Student: What surface of the target, a GyrI-like domain-containing protein from Proteiniclasticum, does this nanobody cover?

Target: MIPEIALKQQGYQPIMSIRTVTRMEDLPKLIGEKFMRIDRYLKDLGVENSGAPFVAYYNLDMAKLDVEIGFPVEDILPGEGEMCPGELPEGPWVTTLYEGPYEGMKVAYEAMMAWMAVNGWEVAGPYYEMYLNSPDEVKPEKLMTRIEVVVKKAEEESHGMFRND

Starting nanobody: QVQLVESGGGLVQPGGSLRLSCAASGFLFRFYAMNWYRQVPGQGLEWVTSIGTDGSTNYADSVKGRFTVSRDNPKSTVSLQMNSLKPEDTGVYYCMALSPPVRYGGHWGQGTQVTVSS

Backbone model:
């Protein structure tokens, strides 16, 4: 079954995050460590995150992944060290909900890419994975991950521009 | 069905050049970052270069200035121009296509042999 794919308009959403470069092999440990560090910092500030923790992927280079690991927050907060205040990109995003083991997410991404191709959307920013629950809470079949991508309408560009497709 | 088929390998003398090609089918090529890896005798699998969906490139230090990666999205191909080849470049070169989720690998080709020997 193909997951439900939707277009949404992302509004103002402050975040606290760490942006770093890593190898794919190191990524699972890095994600866990950075989530714990940000969670501790937010607790030290006396605030709670306003939604699910996320990882944003800015490229697809397994040896030099450019990733952002973070939490949404209610209001902009001061940074500390590698932890930086920021905002999610505003504008159109394509979104879908995936239920299942993480290794099965490729089906949802493929459905999303097919939907974007048919509906004339192009990737215009990072891919987001929002982890709605965790392996510590549920069995792999019950993991819930919201998968989103920043998009732009595929339209004819000014002369001299080349589209990557 | 997904296929990645490498070609262009062979035997070449030190200082020579080869151009590898990888033909892709069965997936939406423009959404995939393309990579070259190599299996060098006596070593594990080594990343060589990548080219992102936006055309941006990255290279391993050992090949910078000698190798050039390019992609042709209408033809669903990625190419690797290898110049100034050295014996240590000998190995099986694999094309790999990656889309999210990055943690669970991508599509791999069968490999093509490159041998640099006098």
């Amino acid at each position: 079954m193909i997951p439900e794919i939707a277009l949404k308009q992302q509004g103002y959403q402050p975040i606290m995050s760490i942006r770093t470069v890593t190898r794919m092999e190191d990524l699972p440990k890095l994600i866990g460590e950075k989530f714990m560090r940000i969670d501790r910092y937010l607790k030290d500030l006396g605030v709670e995150n306003s939604g699910a923790p996320f990882v944003a992927y800015y490229n697809l280079d397994m040896a030099k992944l450019d990733v952002e690991i973070g939490f949404p927050v209610e209001d902009i907060l001061p940074g500390e060290g590698e932890m930086c205040p920021g905002e999610l990109p505003e504008g159109p995003w394509v979104t879908t909900l995936y239920e299942g083991p993480y290794e099965g997410m490729k089906v949802a991404y493929e459905a999303m890419m097919a939907w974007m191709a048919v509906n004339g959307w192009e990737v215009a920013g990072p891919y987001y994975e929002m982890y709605l629950n965790s392996p510590d809470e549920v069995k792999p079949e019950k993991l819930m991950t919201r998968i989103e991508v920043v998009v732009k309408k595929a339209e004819e560009e000014s002369h001299g521009m080349f589209r990557n497709d | 069905q997904v296929q990645l088929v490498e070609s262009g390998g062979g035997l070449v003398q030190p200082g020579g050049s080869l151009r590898l090609s990888c033909a892709a089918s069965g997936f939406l090529f423009r959404f995939y970052a393309m990579n070259w890896y190599r299996q060098v005798p006596g070593q594990g699998l080594e990343w060589v270069t990548s080219i992102g969906t936006d055309g941006s490139t990255n290279y391993a230090d050992s090949v910078k200035g000698r190798f050039t990666v390019s992609r042709d999205n209408p033809k669903s191909t990625v190419s690797l121009q290898m110049n100034s080849l050295k014996p240590e470049d000998t190995g099986v070169y694999y094309c790999m296509a990656l889309s999210p989720p990055v943690r669970y690998g991508g599509h791999w080709g069968q490999g093509t042999q490159v041998t640099v020997s006098s």

Tutor: It covers a helical stretch of the target from Tyr102 to Ala117, strand residues including Val123 and Tyr127, and a loop around Leu60. Numbering is sequential along each chain, not an antibody scheme. All structures and outcomes here are computed predictions of the interface, not measurements. Each step is compared with the template, the best design so far.

Student: Evaluate Arg30Tyr/Asp54Tyr, in CDR1 and CDR2: better binder, worse binder, or equivalent?

Tutor: A much worse binder, as predicted. In the template, the binder's Arg30 only grazes target Ala117, and its Asp54 has no lasting contact. The variant cannot be placed reliably, and those sparse contacts don't explain why trading two charges for rings costs so much.

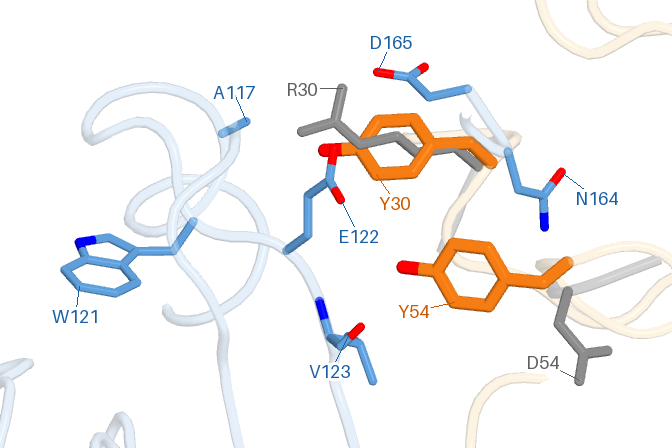
Arg30Tyr/Asp54Tyr overlaid on the template's pose near target Ala117, Trp121 and Glu122, with old side chains gray, new ones orange and target residues blue. In every panel, a dashed line is a polar contact in that particular model; the text counts only contacts that most of the models share.

Student: Does Val102Phe/Arg103Ile, in CDR3, make the binder stick better?

Tutor: No, predicted binding gets worse. The binder's Val102 rests against target Tyr57 and Leu65, and its Arg103 against target Leu27. The variant's pose is uncertain. A ring may crowd the valine's space, but losing the arginine could matter too.

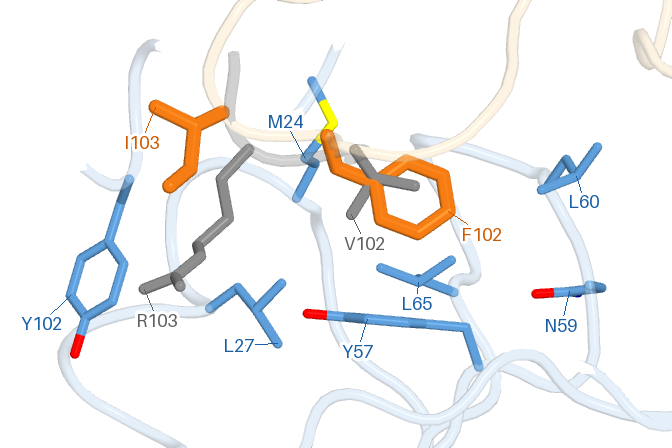
Val102Phe/Arg103Ile with target Leu27, Tyr57 and Leu65.

Student: Does Ala33Gly, in CDR1, improve binding, or is it a liability?

Tutor: It's a predicted liability. The binder's Ala33 sets its methyl group against target Leu60, and with glycine no dependable pose emerges. Removing the methyl probably sacrifices a small hydrophobic contact and may loosen the backbone.

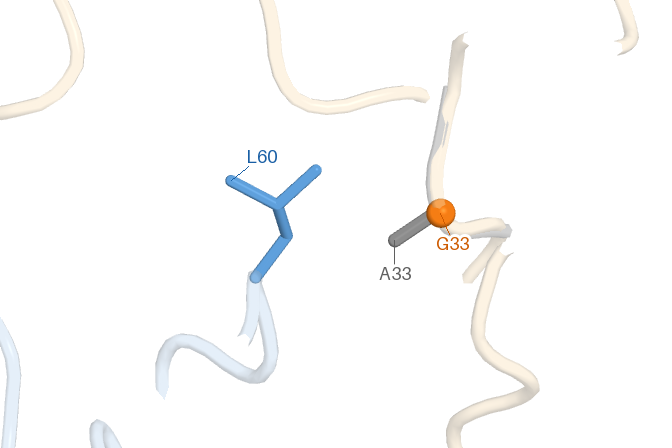
Ala33Gly overlaid on the template's pose beside target Leu60.

Student: What is your estimate for Leu98Ile/Tyr104Asp, both in CDR3: does it strengthen, weaken or preserve binding?

Tutor: Strengthens, by this estimate, so the pair enters the template. Binder residue 98 keeps target Met62 but leaves Leu60. Binder Tyr104 lies against target Tyr102 and Glu103, whereas the aspartate only brushes Glu103 and Lys106. The binder's Val102 gains target Met24 and Leu60, while its Arg103 and His107 lose target Leu27 and Lys106, respectively. CDR3 seems to resettle, but this step cannot apportion the credit.

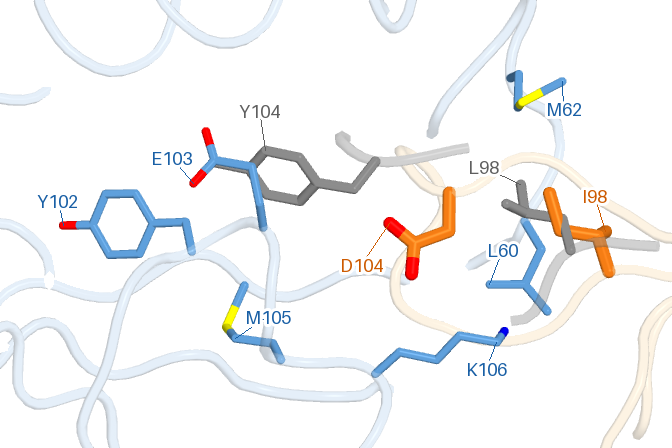
Leu98Ile/Tyr104Asp with target Leu60, Met62, Tyr102, Glu103 and Lys106.

Student: Is Arg30Ser/Arg103Pro, in CDR1 and CDR3, bad news for binding?

Tutor: Yes, very bad news in the prediction. In this template, the binder's Arg30 hydrogen-bonds to the backbone of target Trp121, and its Arg103 leans on target Met24. The variant has no trustworthy pose. Serine lacks arginine's reach and proline restricts the backbone, so either could be responsible.

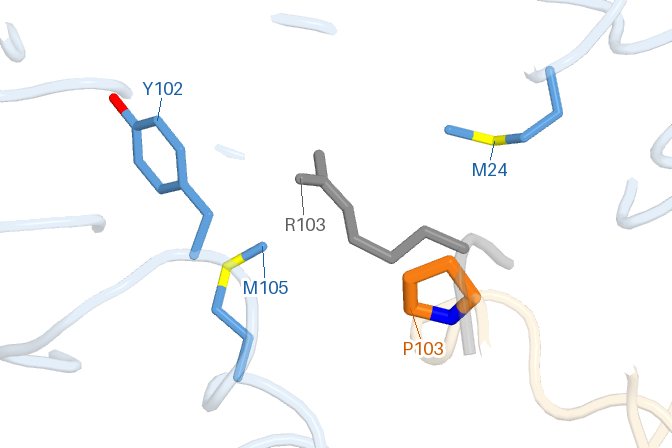
Arg103Pro overlaid on the template's pose near target Met24, Tyr102 and Met105.

Student: Does Pro100Phe, in CDR3, compromise recognition of the target?

Tutor: Yes, modelled recognition is compromised. The proline sits against target Leu60, Tyr109 and Tyr127; phenylalanine keeps these and adds Tyr57. The binder's Arg103 also gains target Tyr102, but its Ser99 loses target Met113 and its Val102 loses target Leu60. The ring suits this hydrophobic patch chemically, yet its bulk may displace the rest of the loop.

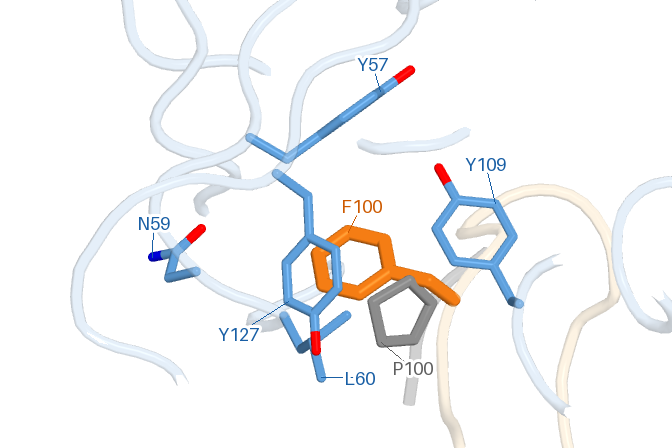
Pro100Phe with target Tyr57, Leu60, Tyr109 and Tyr127.

Student: How does Arg30Val/Val102Trp rate: better, worse or equivalent?

Tutor: Far worse, by prediction, and with no convincing pose. Valine cannot make the hydrogen bond from binder Arg30 to the backbone of target Trp121. Tryptophan may be too large where binder Val102 nestles among target Met24, Leu60 and Leu65, as phenylalanine may be, though neither ring is tested alone.

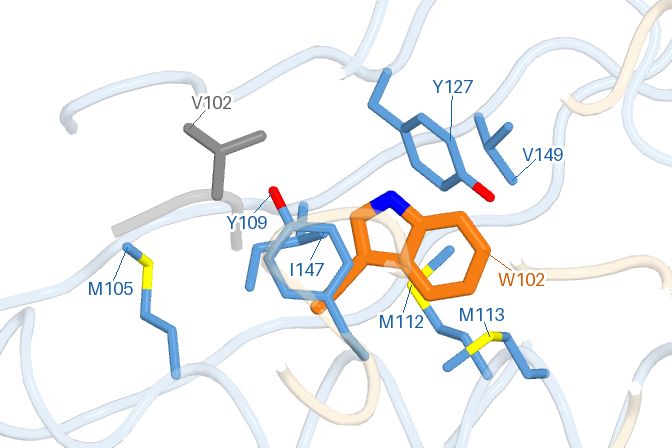
Val102Trp overlaid on the template's pose near target Met105, Tyr109 and Tyr127.

Student: Would Thr53Leu, in CDR2, make the nanobody hold on better?

Tutor: Yes, it improves predicted binding and joins the template. Threonine hardly reaches target Val123, while leucine settles against it, and the binder's Tyr32 gains contact with target Met113. A longer, nonpolar side chain plausibly covers that hydrophobic strand residue better.

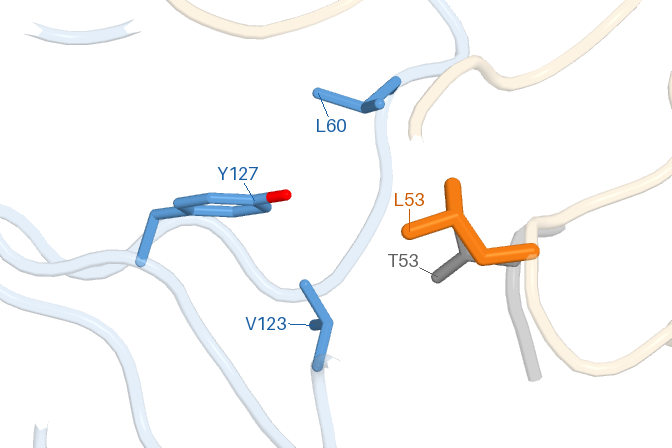
Thr53Leu with target Leu60, Val123 and Tyr127.

Student: Is Leu28Trp/Leu53Thr, in CDR1 and CDR2, an improvement or a liability?

Tutor: A severe liability, as modelled. The binder's Leu28 lies on target Met113 and Ala114, and its Leu53 on target Val123; the variant has no reliable placement. Restoring threonine undoes a favorable swap, but the tryptophan's share cannot be separated here.

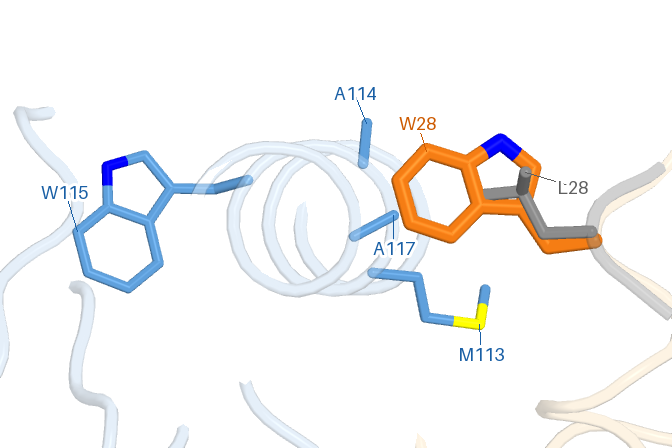
Leu28Trp overlaid on the template's pose near target Met113, Ala114 and Ala117.

Student: Does Asp104Tyr on its own strengthen, weaken or preserve binding?

Tutor: Weakens it greatly, by this estimate. The aspartate merely skims target Glu103 and Lys106, while tyrosine presses against target Tyr102 and Glu103 and hydrogen-bonds to the latter's backbone. Those richer contacts don't explain the loss. Perhaps a negative charge near target Lys106 helps, or the ring constrains CDR3. Either way, binder position 104 favors aspartate over tyrosine.

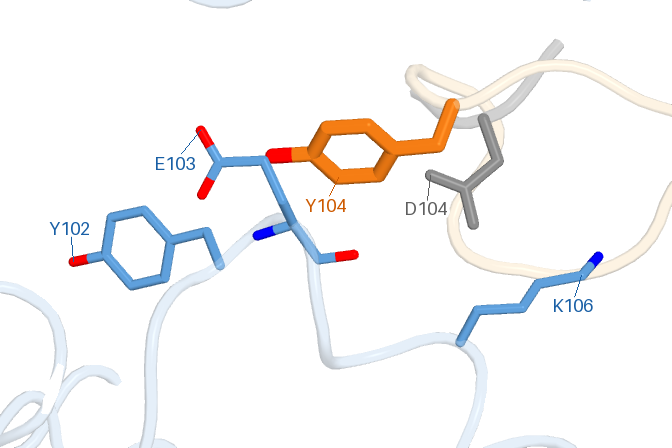
Asp104Tyr with target Tyr102, Glu103 and Lys106.

Student: And is Leu28Trp/Asp104Tyr bad news?

Tutor: Yes, it's predicted to be bad news, though milder than Asp104Tyr alone. Binder residue 28 keeps target Ala114 and trades Met113 for Ala117, and the tyrosine again meets target Tyr102 and Glu103. The binder's framework Trp47 gains target Ala63, and its Ser50 a hydrogen bond to target Asp61. Given the previous step, the tyrosine is the likely burden.

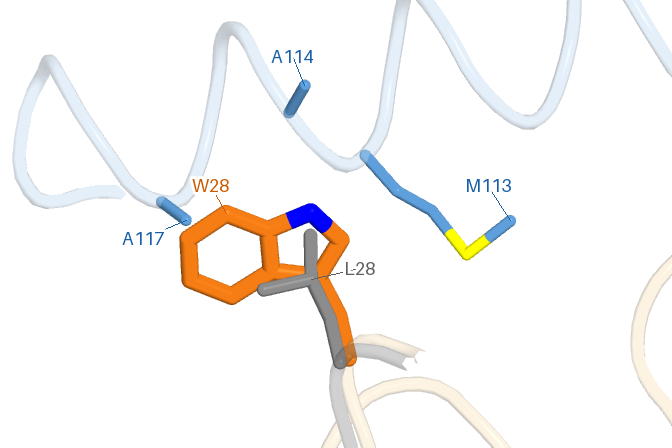
Leu28Trp with target Met113, Ala114 and Ala117.

Student: Does recognition suffer with Ile98Thr/Pro100Lys, both in CDR3?

Tutor: Yes, predicted recognition suffers badly, and the pose is unresolved. The binder's Ile98 contacts target Met62, and its Pro100 target Leu60, Tyr109 and Tyr127. Both swaps bring polar groups to largely hydrophobic surfaces, and burying lysine's charge could be especially costly, though neither is isolated.

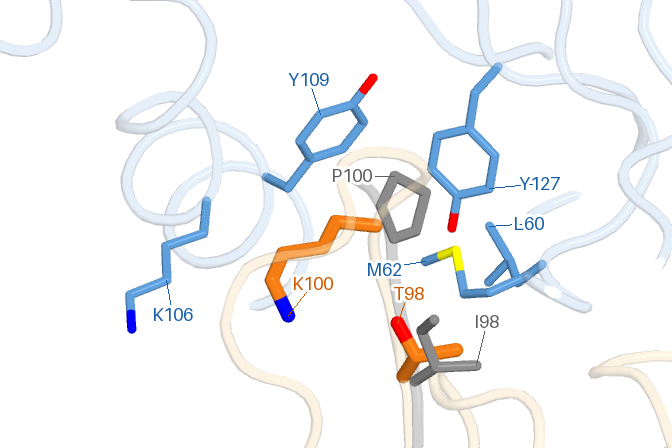
Ile98Thr/Pro100Lys with target Leu60, Met62, Tyr109 and Tyr127.

Student: Evaluate Leu28Asp/Leu53Tyr: better, worse or equivalent?

Tutor: A worse binder, in the model. Aspartate gives up leucine's hold on target Met113 and Ala114 and just grazes Ala117. Tyrosine extends from target Val123 to Leu60 and Tyr127, but the binder's Tyr32 and Ser99 both lose target Met113. A charge may suit that nonpolar helix face poorly, or the ring may shift the binder.

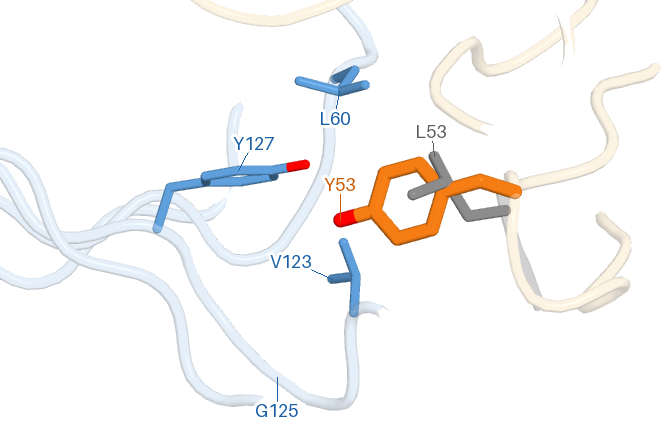
Leu53Tyr with target Leu60, Val123 and Tyr127.

Student: Does Phe27Leu/Pro100Gly, in CDR1 and CDR3, make the binder stick better?

Tutor: Yes, predicted binding improves greatly, and this becomes the template. Binder residue 27 has no stable target contact before or after. Glycine only brushes target Leu60, Met62, Tyr109 and Tyr127, and the binder's Pro101 now lies against the patch Pro100 used to cover.

The binder's Leu28, Tyr32 and Ser99 lose target Met113, but CDR1 finds new partners: Arg30 forms a salt bridge with target Glu122, Phe31 rests against that same glutamate, and Tyr32 hydrogen-bonds to target Glu110. Glycine's flexibility may permit this reseating, although the leucine could contribute indirectly.

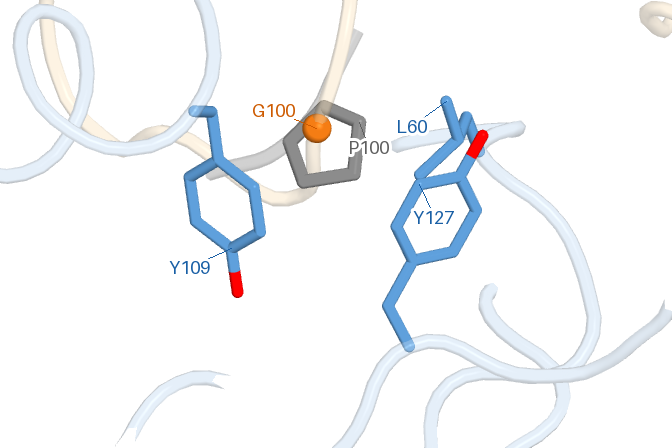
Pro100Gly with target Leu60, Tyr109 and Tyr127.

Student: Does Leu28Trp/Gly100Pro help, or is it a liability?

Tutor: It's a large predicted liability. Tryptophan spreads from target Ala114 to Met113 and Ala117, and proline reoccupies target Leu60, Tyr109 and Tyr127. The binder's Tyr32 regains target Met113, its Pro101 target Lys106, and its Arg30 the backbone of target Trp121. However, the new CDR1 contacts with target Glu122 and Glu110 vanish. Proline may be restoring the earlier arrangement, though two swaps are involved.

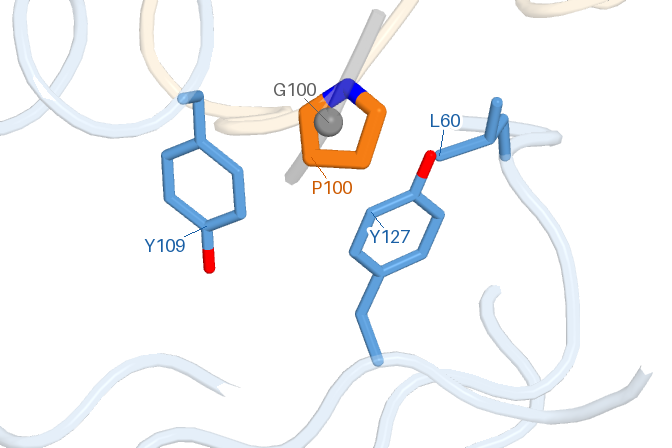
Gly100Pro with target Leu60, Tyr109 and Tyr127.

Student: Would you expect Leu53Thr/Asp104Tyr to strengthen, weaken or preserve binding?

Tutor: To weaken it sharply, by this estimate. Binder residues 53 and 31 both lose target Val123. Tyrosine meets target Glu103 where aspartate has no persistent contact, and the binder's Arg103 moves from target Tyr102 to Met24. Both restored residues are disfavored in earlier single swaps, so both probably contribute.

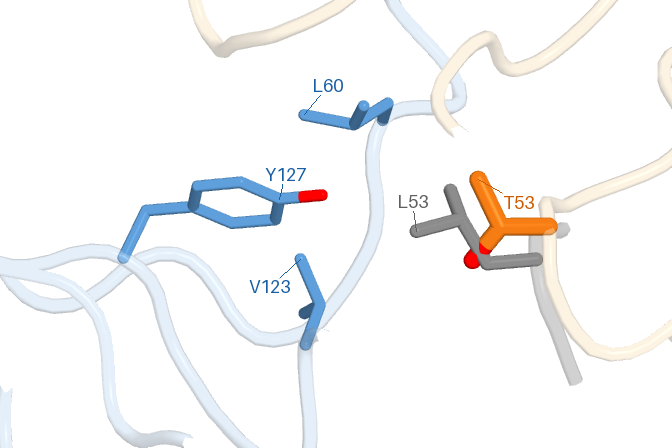
Leu53Thr with target Leu60, Val123 and Tyr127.

Student: Is Leu28Trp by itself bad news?

Tutor: No, neither good nor bad: predicted binding stays about level, and the template keeps leucine. Tryptophan retains target Ala114 and adds Ala117, and the backbone of binder Gly106 gains a hydrogen bond to target Lys106. The position seems to tolerate a large hydrophobic group, which points to proline as the main cost in Leu28Trp/Gly100Pro.

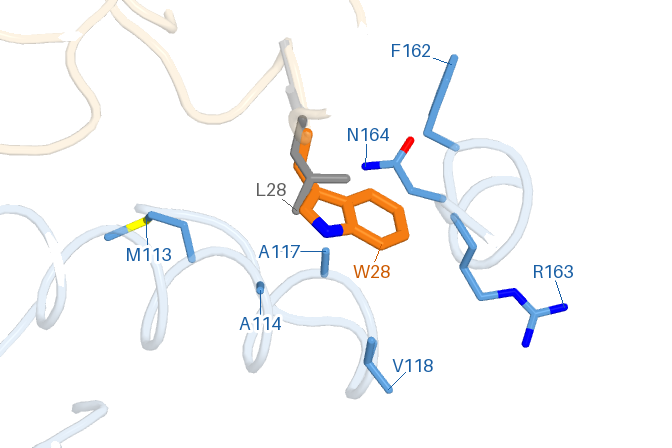
Leu28Trp with target Met113, Ala114 and Ala117.

Student: Which design is best overall?

Tutor: The one carrying Phe27Leu/Thr53Leu/Leu98Ile/Pro100Gly/Tyr104Asp. It is predicted to bind far better than the start, with a confidently modelled interface.

Final nanobody: QVQLVESGGGLVQPGGSLRLSCAASGLLFRFYAMNWYRQVPGQGLEWVTSIGLDGSTNYADSVKGRFTVSRDNPKSTVSLQMNSLKPEDTGVYYCMAISGPVRDGGHWGQGTQVTVSS

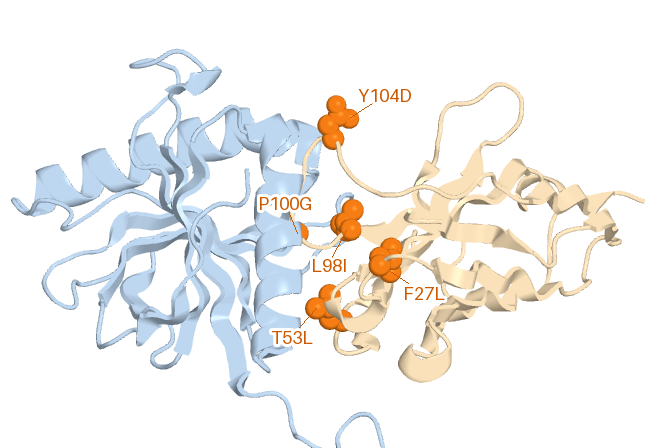
The final complex, with the target pale blue, the binder pale orange and side chains that differ from the start as orange spheres.

Student: So what does this target want from a binder?

Tutor: The predictions favor modestly sized nonpolar side chains on its hydrophobic center: binder Ala33 on target Leu60, Ile98 on Leu60 and Met62, Leu53 on Val123, and Pro101 against Tyr57, Leu60, Tyr109 and Tyr127. Binder Phe31 spans target Met113, Met116, Ala117 and Val123. Position 100 of the binder does best with glycine, 104 with aspartate, and 28 accepts leucine or tryptophan.

Around that center, the modelled interface uses polar partners. Binder Arg30 pairs with target Glu122, binder Tyr32 and His107 hydrogen-bond to target Glu110, and binder Ser50 and Asn58 to target Asp61, though their individual contributions are untested.

In the binder, the predictions disfavor glycine at 33, threonine at 53, proline or phenylalanine at 100, and tyrosine at 104. Evidence from paired swaps also cautions against replacing Arg30 or Arg103, putting rings at 102, or placing charges on the hydrophobic patches. Extra contacts alone are a poor guide, since tyrosine at 104 and phenylalanine at 100 each touch more of the target yet lower predicted binding.